# Side-chain swaps in a minibinder against a Cro/CI family regulator

The target was a Cro/CI family transcriptional regulator from Burkholderiales, and the binder was a helical protein of 84 residues.

Target sequence: MLYKKNLYRIDASACPSGNVMNDSIDRAVKHFGSMSAMARHLGLSSYTVIQQWKIAGRVPAEHCPNIERLCGGVVRCEDLNDRVDWAFVRASAQVTS

Starting binder: SDDDDDDDDAAAAAYAAGYGGLSEDEQNRLYLIRVARRLTRAVDSMSPEEKRQLLALAKEKYNRYKKYPPVAKAIKKYIRKLQS

Predicted starting complex, target first:
Amino acid sequence: MLYKKNLYRIDASACPSGNVMNDSIDRAVKHFGSMSAMARHLGLSSYTVIQQWKIAGRVPAEHCPNIERLCGGVVRCEDLNDRVDWAFVRASAQVTS
Amino acid sequence: SDDDDDDDDAAAAAYAAGYGGLSEDEQNRLYLIRVARRLTRAVDSMSPEEKRQLLALAKEKYNRYKKYPPVAKAIKKYIRKLQS
Repeated sequence: MLYKKNLYRIDASACPSGNVMNDSIDRAVKHFGSMSAMARHLGLSSYTVIQQWKIAGRVPAEHCPNIERLCGGVVRCEDLNDRVDWAFVRASAQVTS
Repeated sequence: SDDDDDDDDAAAAAYAAGYGGLSEDEQNRLYLIRVARRLTRAVDSMSPEEKRQLLALAKEKYNRYKKYPPVAKAIKKYIRKLQS
């Protein structure tokens, strides 16, 4: 498991410049109390899904609005994923909910 | 089992390549298509002022996503319904 990528694992836990979204994921985890609690509230199969999000450095778009809503705005969609056009998505939420 | 549909076929192929095979940009574009389709269904409930504001935004996003035909197609359907 740690075989060929062990050196890069050292860097993943302290991504100094490229991963501000890991801080946002950690704030969401604190809000729920644990990764397991967060996974349950999101309907995920396991907390390891959240670990994979931290490795990727972004939360999938489909989960970002739920996290923002359940956290009461402590983290925002833009903080969780910077690749999605959230202005367009927010227009959708304004009209349909 | 509607694999013959162009949208479903592309989505099925991406899912068949595995969750890890679909690039983040591809996933985000699929999500935007779903958003555009949801907005299109909601147009009949919008006020005229909402329609004007959302039409301006939709045209901006259409121009941004012109090079991605499935996204552009979904946004253009939305624009047509806003203008009807």

The site on the target had a polar part, including Arg58, Glu62 and a loop from Asn81 to Asp85, and a largely nonpolar helix carrying Phe88, Val89, Ala91 and Val95. The binder met it mainly with helices 2 and 3.

Every complex described here was computed, and every outcome was a prediction drawn from those models rather than a measurement. Each variant carried swaps in the binder and was compared with the parent, the best design up to that point.

## Glu24Lys + Tyr65Gln

In the starting binder, Glu24 on helix 2 formed a salt bridge with target Arg58, while Tyr65 on helix 3 grazed target Asp85. The predicted effect was negative, and the variant could not be placed reliably. Lysine probably turned an attraction to the arginine into repulsion, although losing the tyrosine may also have mattered.

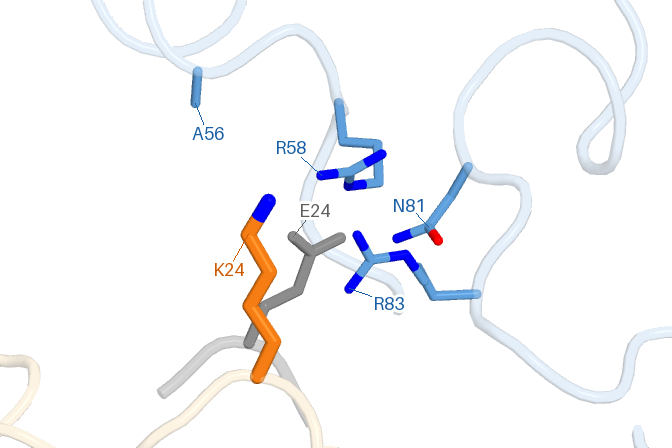
Glu24Lys is overlaid on the parent's pose, with the old side chain gray, the new one orange, and target Ala56, Arg58, Asn81 and Arg83 blue. Here and below, any dashes link polar atoms that lie close in one sampled model; the description keeps to bonds found in a majority of the models.

## Leu57His + Tyr78Leu

Leu57 on binder helix 3 and Tyr78 on helix 4 both rested against target Phe88. Swapping them had a negative predicted effect. No dependable binding arrangement emerged, perhaps because a polar histidine and a smaller leucine together covered the aromatic ring less well.

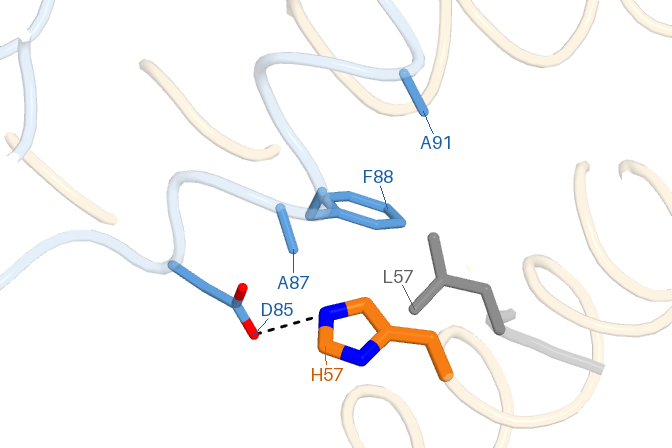
Leu57His is shown with target Asp85, Ala87, Phe88 and Ala91.

## Glu24Arg + Ala42Ile + Tyr78Glu

The binder's Glu24 paired with target Arg58, its Ala42 on helix 2 brushed target Val95 and Thr96, and its Tyr78 met target Phe88. The prediction was negative, with the binder's position uncertain. Like charges facing each other, added bulk and a carboxylate beside a nonpolar ring were all plausible causes.

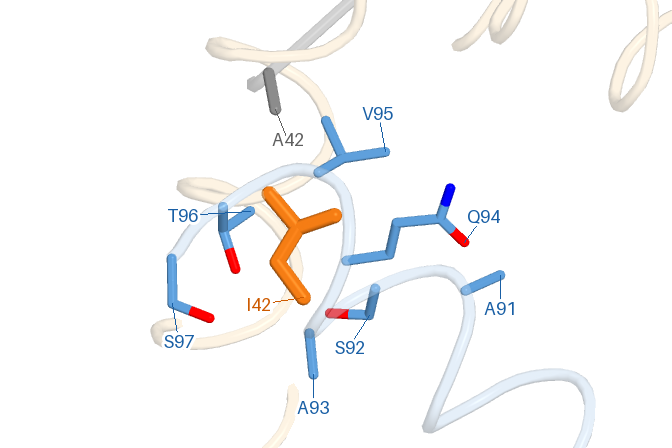
Ala42Ile is superimposed on the parent's pose near target Ser92, Val95 and Thr96.

## Arg29Tyr + Lys61Ala

Arg29 on binder helix 2 had no lasting target contact. Lys61 on helix 3 formed a salt bridge with target Asp85 and lay against target Phe88. The predicted effect was strongly positive, and this variant became the parent.

Binder Ala61 still touched target Phe88, while Tyr29 just reached target Arg83. Binder Asn28 gained a hydrogen bond to target Asn81, and binder Arg64 one to the backbone of target Asp82. The binder's Leu32 settled against target Val84, although its Leu57 loosened from target Phe88. Trimming the lysine may have let the helices seat better, outweighing the lost salt bridge, but neither swap was tested alone.

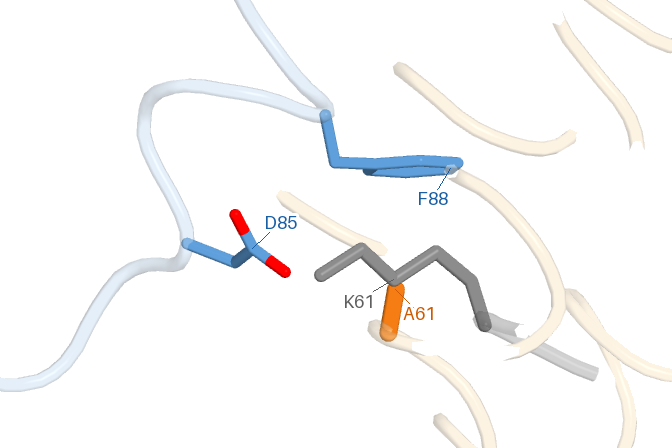
Lys61Ala appears beside target Asp85 and Phe88.

## Asp25Glu + Ala61Asn + Ile75Phe

In the new parent, Asp25 on helix 2 paired with target Arg83. Binder Ala61 contacted target Phe88, which Ile75 on helix 4 only skimmed. The predicted effect was strongly negative, leaving no well-defined complex. All three side chains grew, so crowding, particularly around the target's ring, was a reasonable explanation.

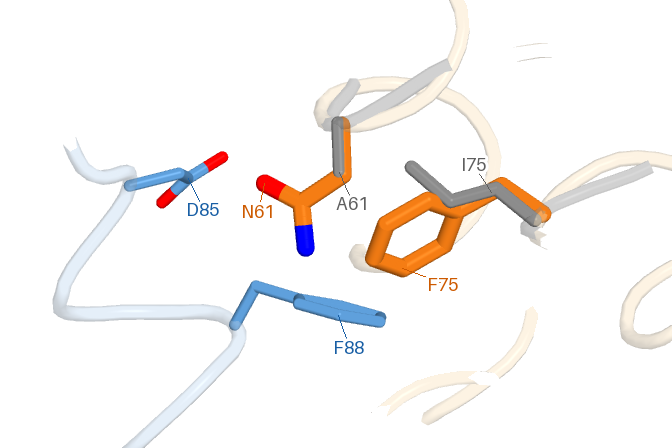
Ala61Asn + Ile75Phe is overlaid on the parent's pose beside target Asp85 and Phe88.

## Leu39Asn + Glu50Phe + Ile75Phe

Leu39 on binder helix 2 lay against target Phe88 and Ser92. Glu50 on helix 3 lacked a consistent partner, and Ile75 lightly touched target Phe88. These swaps had a large negative predicted effect, and the binding mode was unresolved. Asparagine may have spoiled a hydrophobic contact, though either new phenylalanine could have contributed.

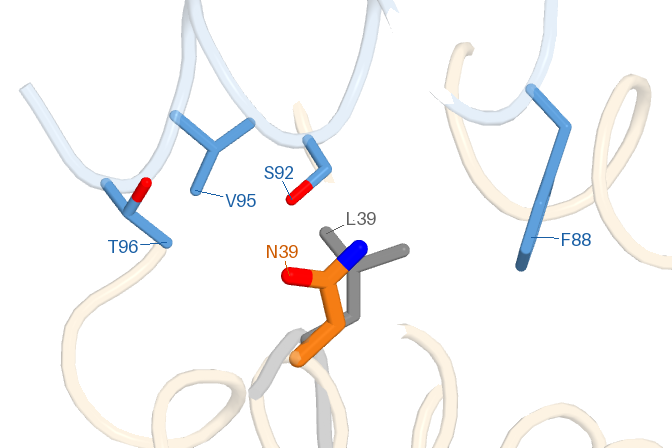
Leu39Asn is drawn on the parent's pose with target Phe88, Ser92, Val95 and Thr96.

## Ala11Val + Tyr31Met + Pro70Leu

Tyr31 on binder helix 2 spread across target Ala61, Glu62, Trp86 and Val89. Neither Ala11 on helix 1 nor Pro70 on helix 4 engaged the target. The predicted effect came out negative.

Binder Met31 retained only target Ala61 and Trp86. Packing was also lost between binder Leu32 and target Val84, and between binder Leu54 and target Val95. A slender, flexible methionine probably filled this surface less well than a broad ring, though the other swaps could have altered the fold.

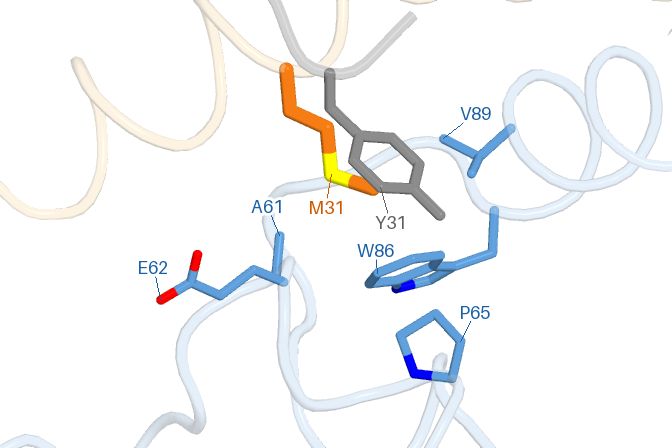
Tyr31Met is shown among target Ala61, Glu62, Pro65, Trp86 and Val89.

## Glu24Leu + Arg34Leu

Binder Glu24 still paired with target Arg58. Arg34, on the same helix, had paired with target Glu62 at the start but had no regular partner in this parent. The swaps were negative in predicted effect. Binder Leu24 touched target Ala56 and Arg58, while Leu34 remained unengaged, suggesting that modest nonpolar contact did not repay the lost salt bridge.

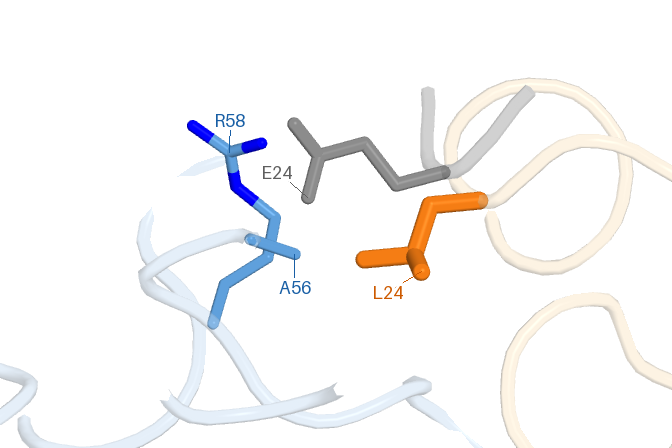
Glu24Leu appears with target Ala56 and Arg58.

## Leu57Gln + Ile75Leu

Binder Leu57 made only glancing contact with target Ala87, Phe88 and Ala91, as binder Ile75 did with target Phe88. The predicted effect was neutral, so the parent was kept. Gln57 stayed at the margin, Leu75 packed against target Phe88, and binder Arg38 lost its packing with target Thr96. Position 57 was apparently peripheral enough in this parent to accept a polar group.

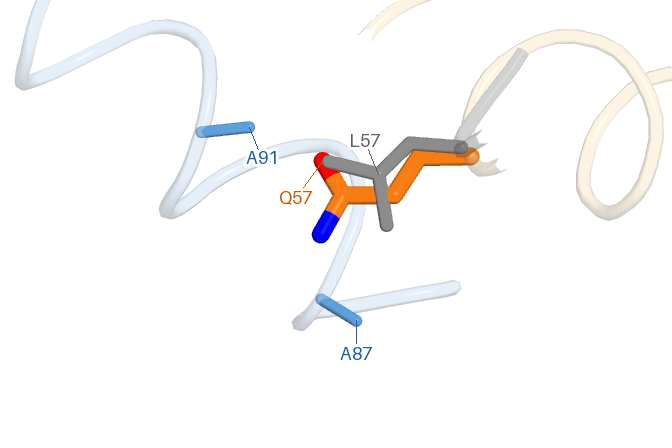
Leu57Gln is shown next to target Ala87 and Ala91.

## Ala58Tyr + Arg64Asn

On binder helix 3, Ala58 brushed target Phe88, while Arg64 lay along target Asp85 and hydrogen-bonded to the backbone of target Asp82. A strongly negative prediction followed, without a trustworthy placement. Asparagine was probably too short to replace the arginine's hydrogen bond, and tyrosine may have crowded the target's ring.

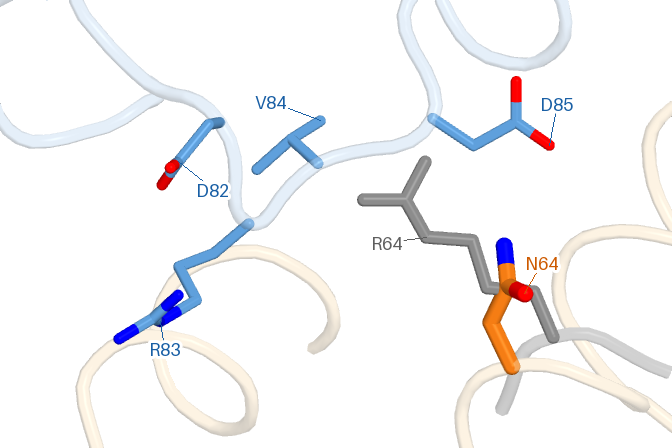
Arg64Asn is superimposed on the parent's pose beside target Asp82, Arg83, Val84 and Asp85.

## Glu24Tyr + Tyr29Asp

These swaps replaced binder Glu24, the salt-bridge partner of target Arg58, and binder Tyr29, which grazed target Arg83. Their predicted effect was about neutral, and neither was carried forward.

Binder Tyr24 lay across target Arg58, Val59, Pro60 and Arg83 and hydrogen-bonded to target Asn81, whereas Asp29 found no lasting partner. Tyrosine's wide face and hydrogen bonding may have compensated for the salt bridge in a way leucine could not.

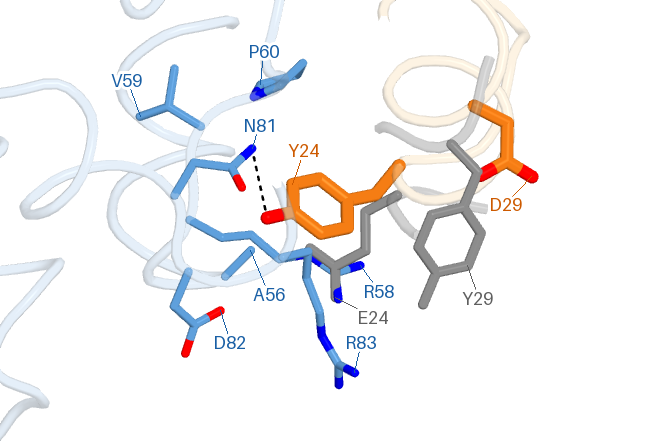
Glu24Tyr + Tyr29Asp is shown with target Arg58, Val59, Pro60, Asn81 and Arg83.

## Leu32Phe + Arg38Gly + Leu54Val

On binder helix 2, Leu32 contacted target Val84 and Arg38 contacted target Thr96. Leu54 on helix 3 met target Ala91 and Val95. The predicted effect was large and negative, and modelling gave no convincing complex. Phenylalanine may have been too bulky and valine too short, while glycine tends to destabilize helices.

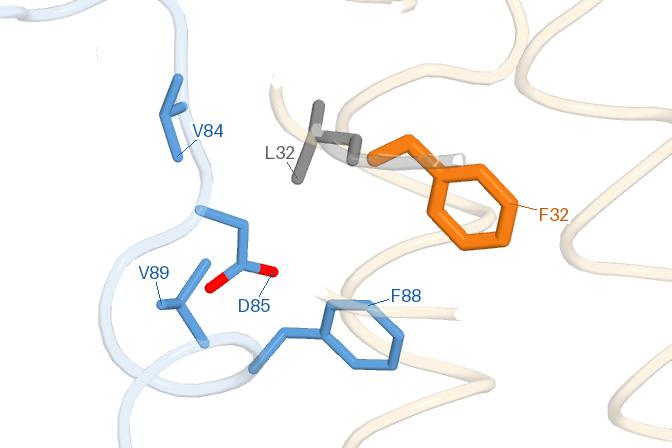
Leu32Phe is overlaid on the parent's pose among target Val84, Asp85, Phe88 and Val89.

## Ala61Met + Tyr65Val

Binder Ala61 sat against target Phe88. In this parent, binder Tyr65 leaned on target Asp85 and hydrogen-bonded to the backbone of target Arg83 and Asp85. Replacing both was strongly negative in the prediction, and the binder's orientation became uncertain. Valine has neither tyrosine's reach nor its hydroxyl, and methionine restored bulk at position 61, so either could have unseated helix 3.

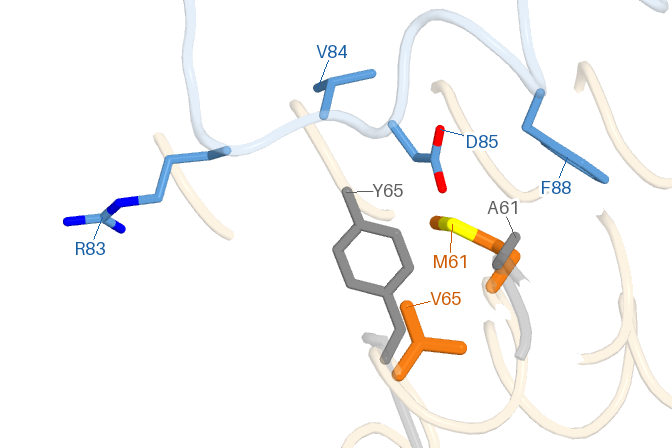
Ala61Met + Tyr65Val appears with target Arg83, Val84, Asp85 and Phe88.

## Glu60Asp + Arg64Ile

Glu60 on binder helix 3 scarcely reached target Asp85, whereas Arg64 rested on that residue and bonded to the backbone of target Asp82. The predicted effect was strongly negative, with no reliable docking. Isoleucine's side chain cannot donate a hydrogen bond. Both variants lacking Arg64 had fared badly, suggesting that it anchored the target loop, although each carried another swap.

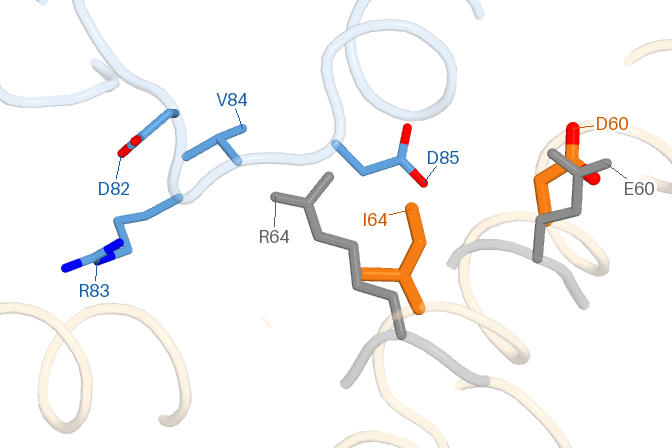
Glu60Asp + Arg64Ile is drawn on the parent's pose with target Asp82, Arg83, Val84 and Asp85.

## Asn28Asp + Val35Leu + Glu60Arg

Asn28 on binder helix 2 touched target Val84 and hydrogen-bonded to target Asn81 and the backbone of target Ala61. Binder Val35, two turns along, met target Phe88 and Val89, and binder Glu60 skimmed target Asp85. The predicted effect was positive, making this variant the parent.

Asp28 kept the old contacts and added packing and a salt bridge with target Arg83. Leu35 extended to target Ser92, while Arg60 remained marginal. Target Arg83 traded its salt bridge with binder Asp25 for packing against that residue and binder Tyr29, and its backbone gained a hydrogen bond from binder Arg64. Binder Arg38 loosened from target Thr96. A well-placed charge and fuller hydrophobic packing plausibly helped, but their contributions could not be separated.

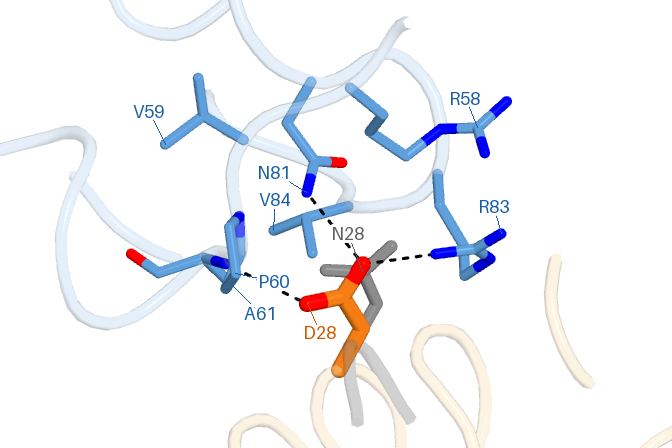
Asn28Asp is shown among target Arg58, Ala61, Asn81, Arg83 and Val84.

## Glu24Ala + Leu32Ala + Leu35Ala

Along binder helix 2, Glu24 paired with target Arg58, Leu32 now only brushed target Val84 and Phe88, and Leu35 covered target Phe88, Val89 and Ser92. Shortening all three had a strongly negative predicted effect.

Ala24 lost the salt bridge, Ala32 only grazed target Phe88, and Ala35 no longer reached target Ser92. Binder Asp28 switched its salt bridge from target Arg83 to Arg58, and binder Asp25 paired with target Arg83 again. The rearranged charges apparently could not make up for the missing side chains.

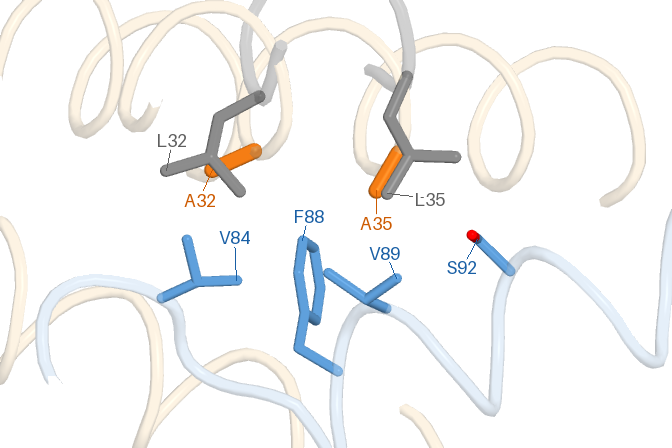
Leu32Ala + Leu35Ala appears beside target Val84, Phe88, Val89 and Ser92.

## Asp28Arg + Tyr29Arg + Arg38Met

Binder Asp28 bonded to target Ala61, Asn81 and Arg83, binder Tyr29 rested on that same arginine, and binder Arg38 lightly touched target Thr96. The prediction was strongly negative, and no clear binding mode remained. Two added positive charges probably repelled target Arg83 and disrupted the surrounding hydrogen bonds.

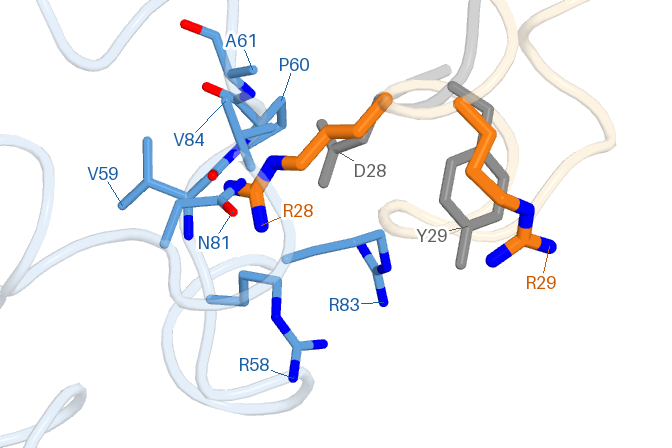
Asp28Arg + Tyr29Arg is superimposed on the parent's pose near target Arg58, Ala61, Asn81 and Arg83.

## Leu32His + Glu50Asp + Arg60Lys

Binder Leu32 lay loosely beside target Val84 and Phe88, binder Glu50 now contacted target Val95, and binder Arg60 grazed target Asp85. Together the swaps had a large negative predicted effect.

His32 packed against target Val84, Asp85 and Phe88 and hydrogen-bonded to the aspartate's backbone, but Asp50 and Lys60 had no persistent contacts. Binder Asp28 and Arg64 lost their salt bridge and hydrogen bond, respectively, to target Arg83, although other salt bridges formed nearby. Histidine may have gained its contacts at the expense of a better arrangement around the loop.

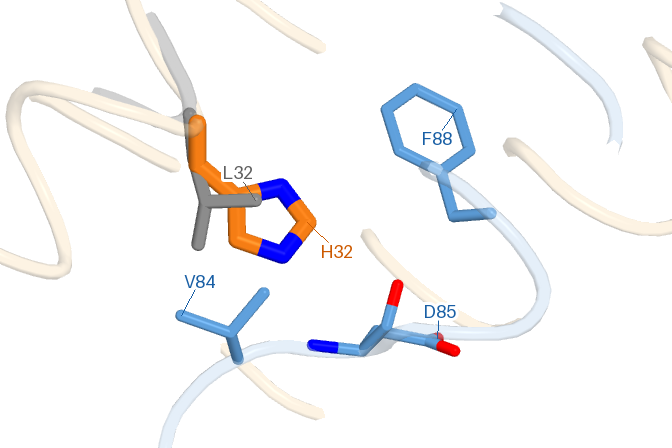
Leu32His is shown with target Val84, Asp85 and Phe88.

## Arg29Tyr + Lys61Ala with Asn28Asp + Val35Leu + Glu60Arg

The best design carried these five swaps. Their predicted effect relative to the start was strongly positive, and the interface was modelled with confidence.

Final binder: SDDDDDDDDAAAAAYAAGYGGLSEDEQDYLYLIRLARRLTRAVDSMSPEEKRQLLALAKRAYNRYKKYPPVAKAIKKYIRKLQS

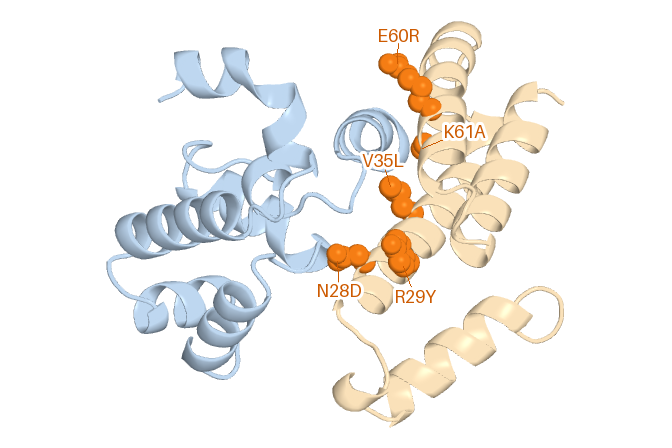
The whole final complex is shown with the target pale blue, the binder pale orange and the side chains that differ from the start as orange spheres.

## What the predictions favored

Because swaps came in groups, preferences at single positions remained inferences. Facing target Arg58 and Arg83, the predictions favored acidic binder residues, notably Glu24 and Asp28, with Tyr29 alongside; tyrosine also appeared tolerable at 24. The target loop's backbone was best served by long hydrogen-bond donors, binder Arg64 and Tyr65.

Along the target's nonpolar helix, the models favored a binder with an aromatic ring at 31, leucines at 32, 35, 39 and 54, and a small Ala61 joining Tyr78 against target Phe88. They disfavored positive charge at binder positions 24, 28 and 29, shorter side chains at 64 and 65, shrinking those leucines or making them polar, and extra bulk at 58, 61 or 75, where target Phe88 seemed to need room.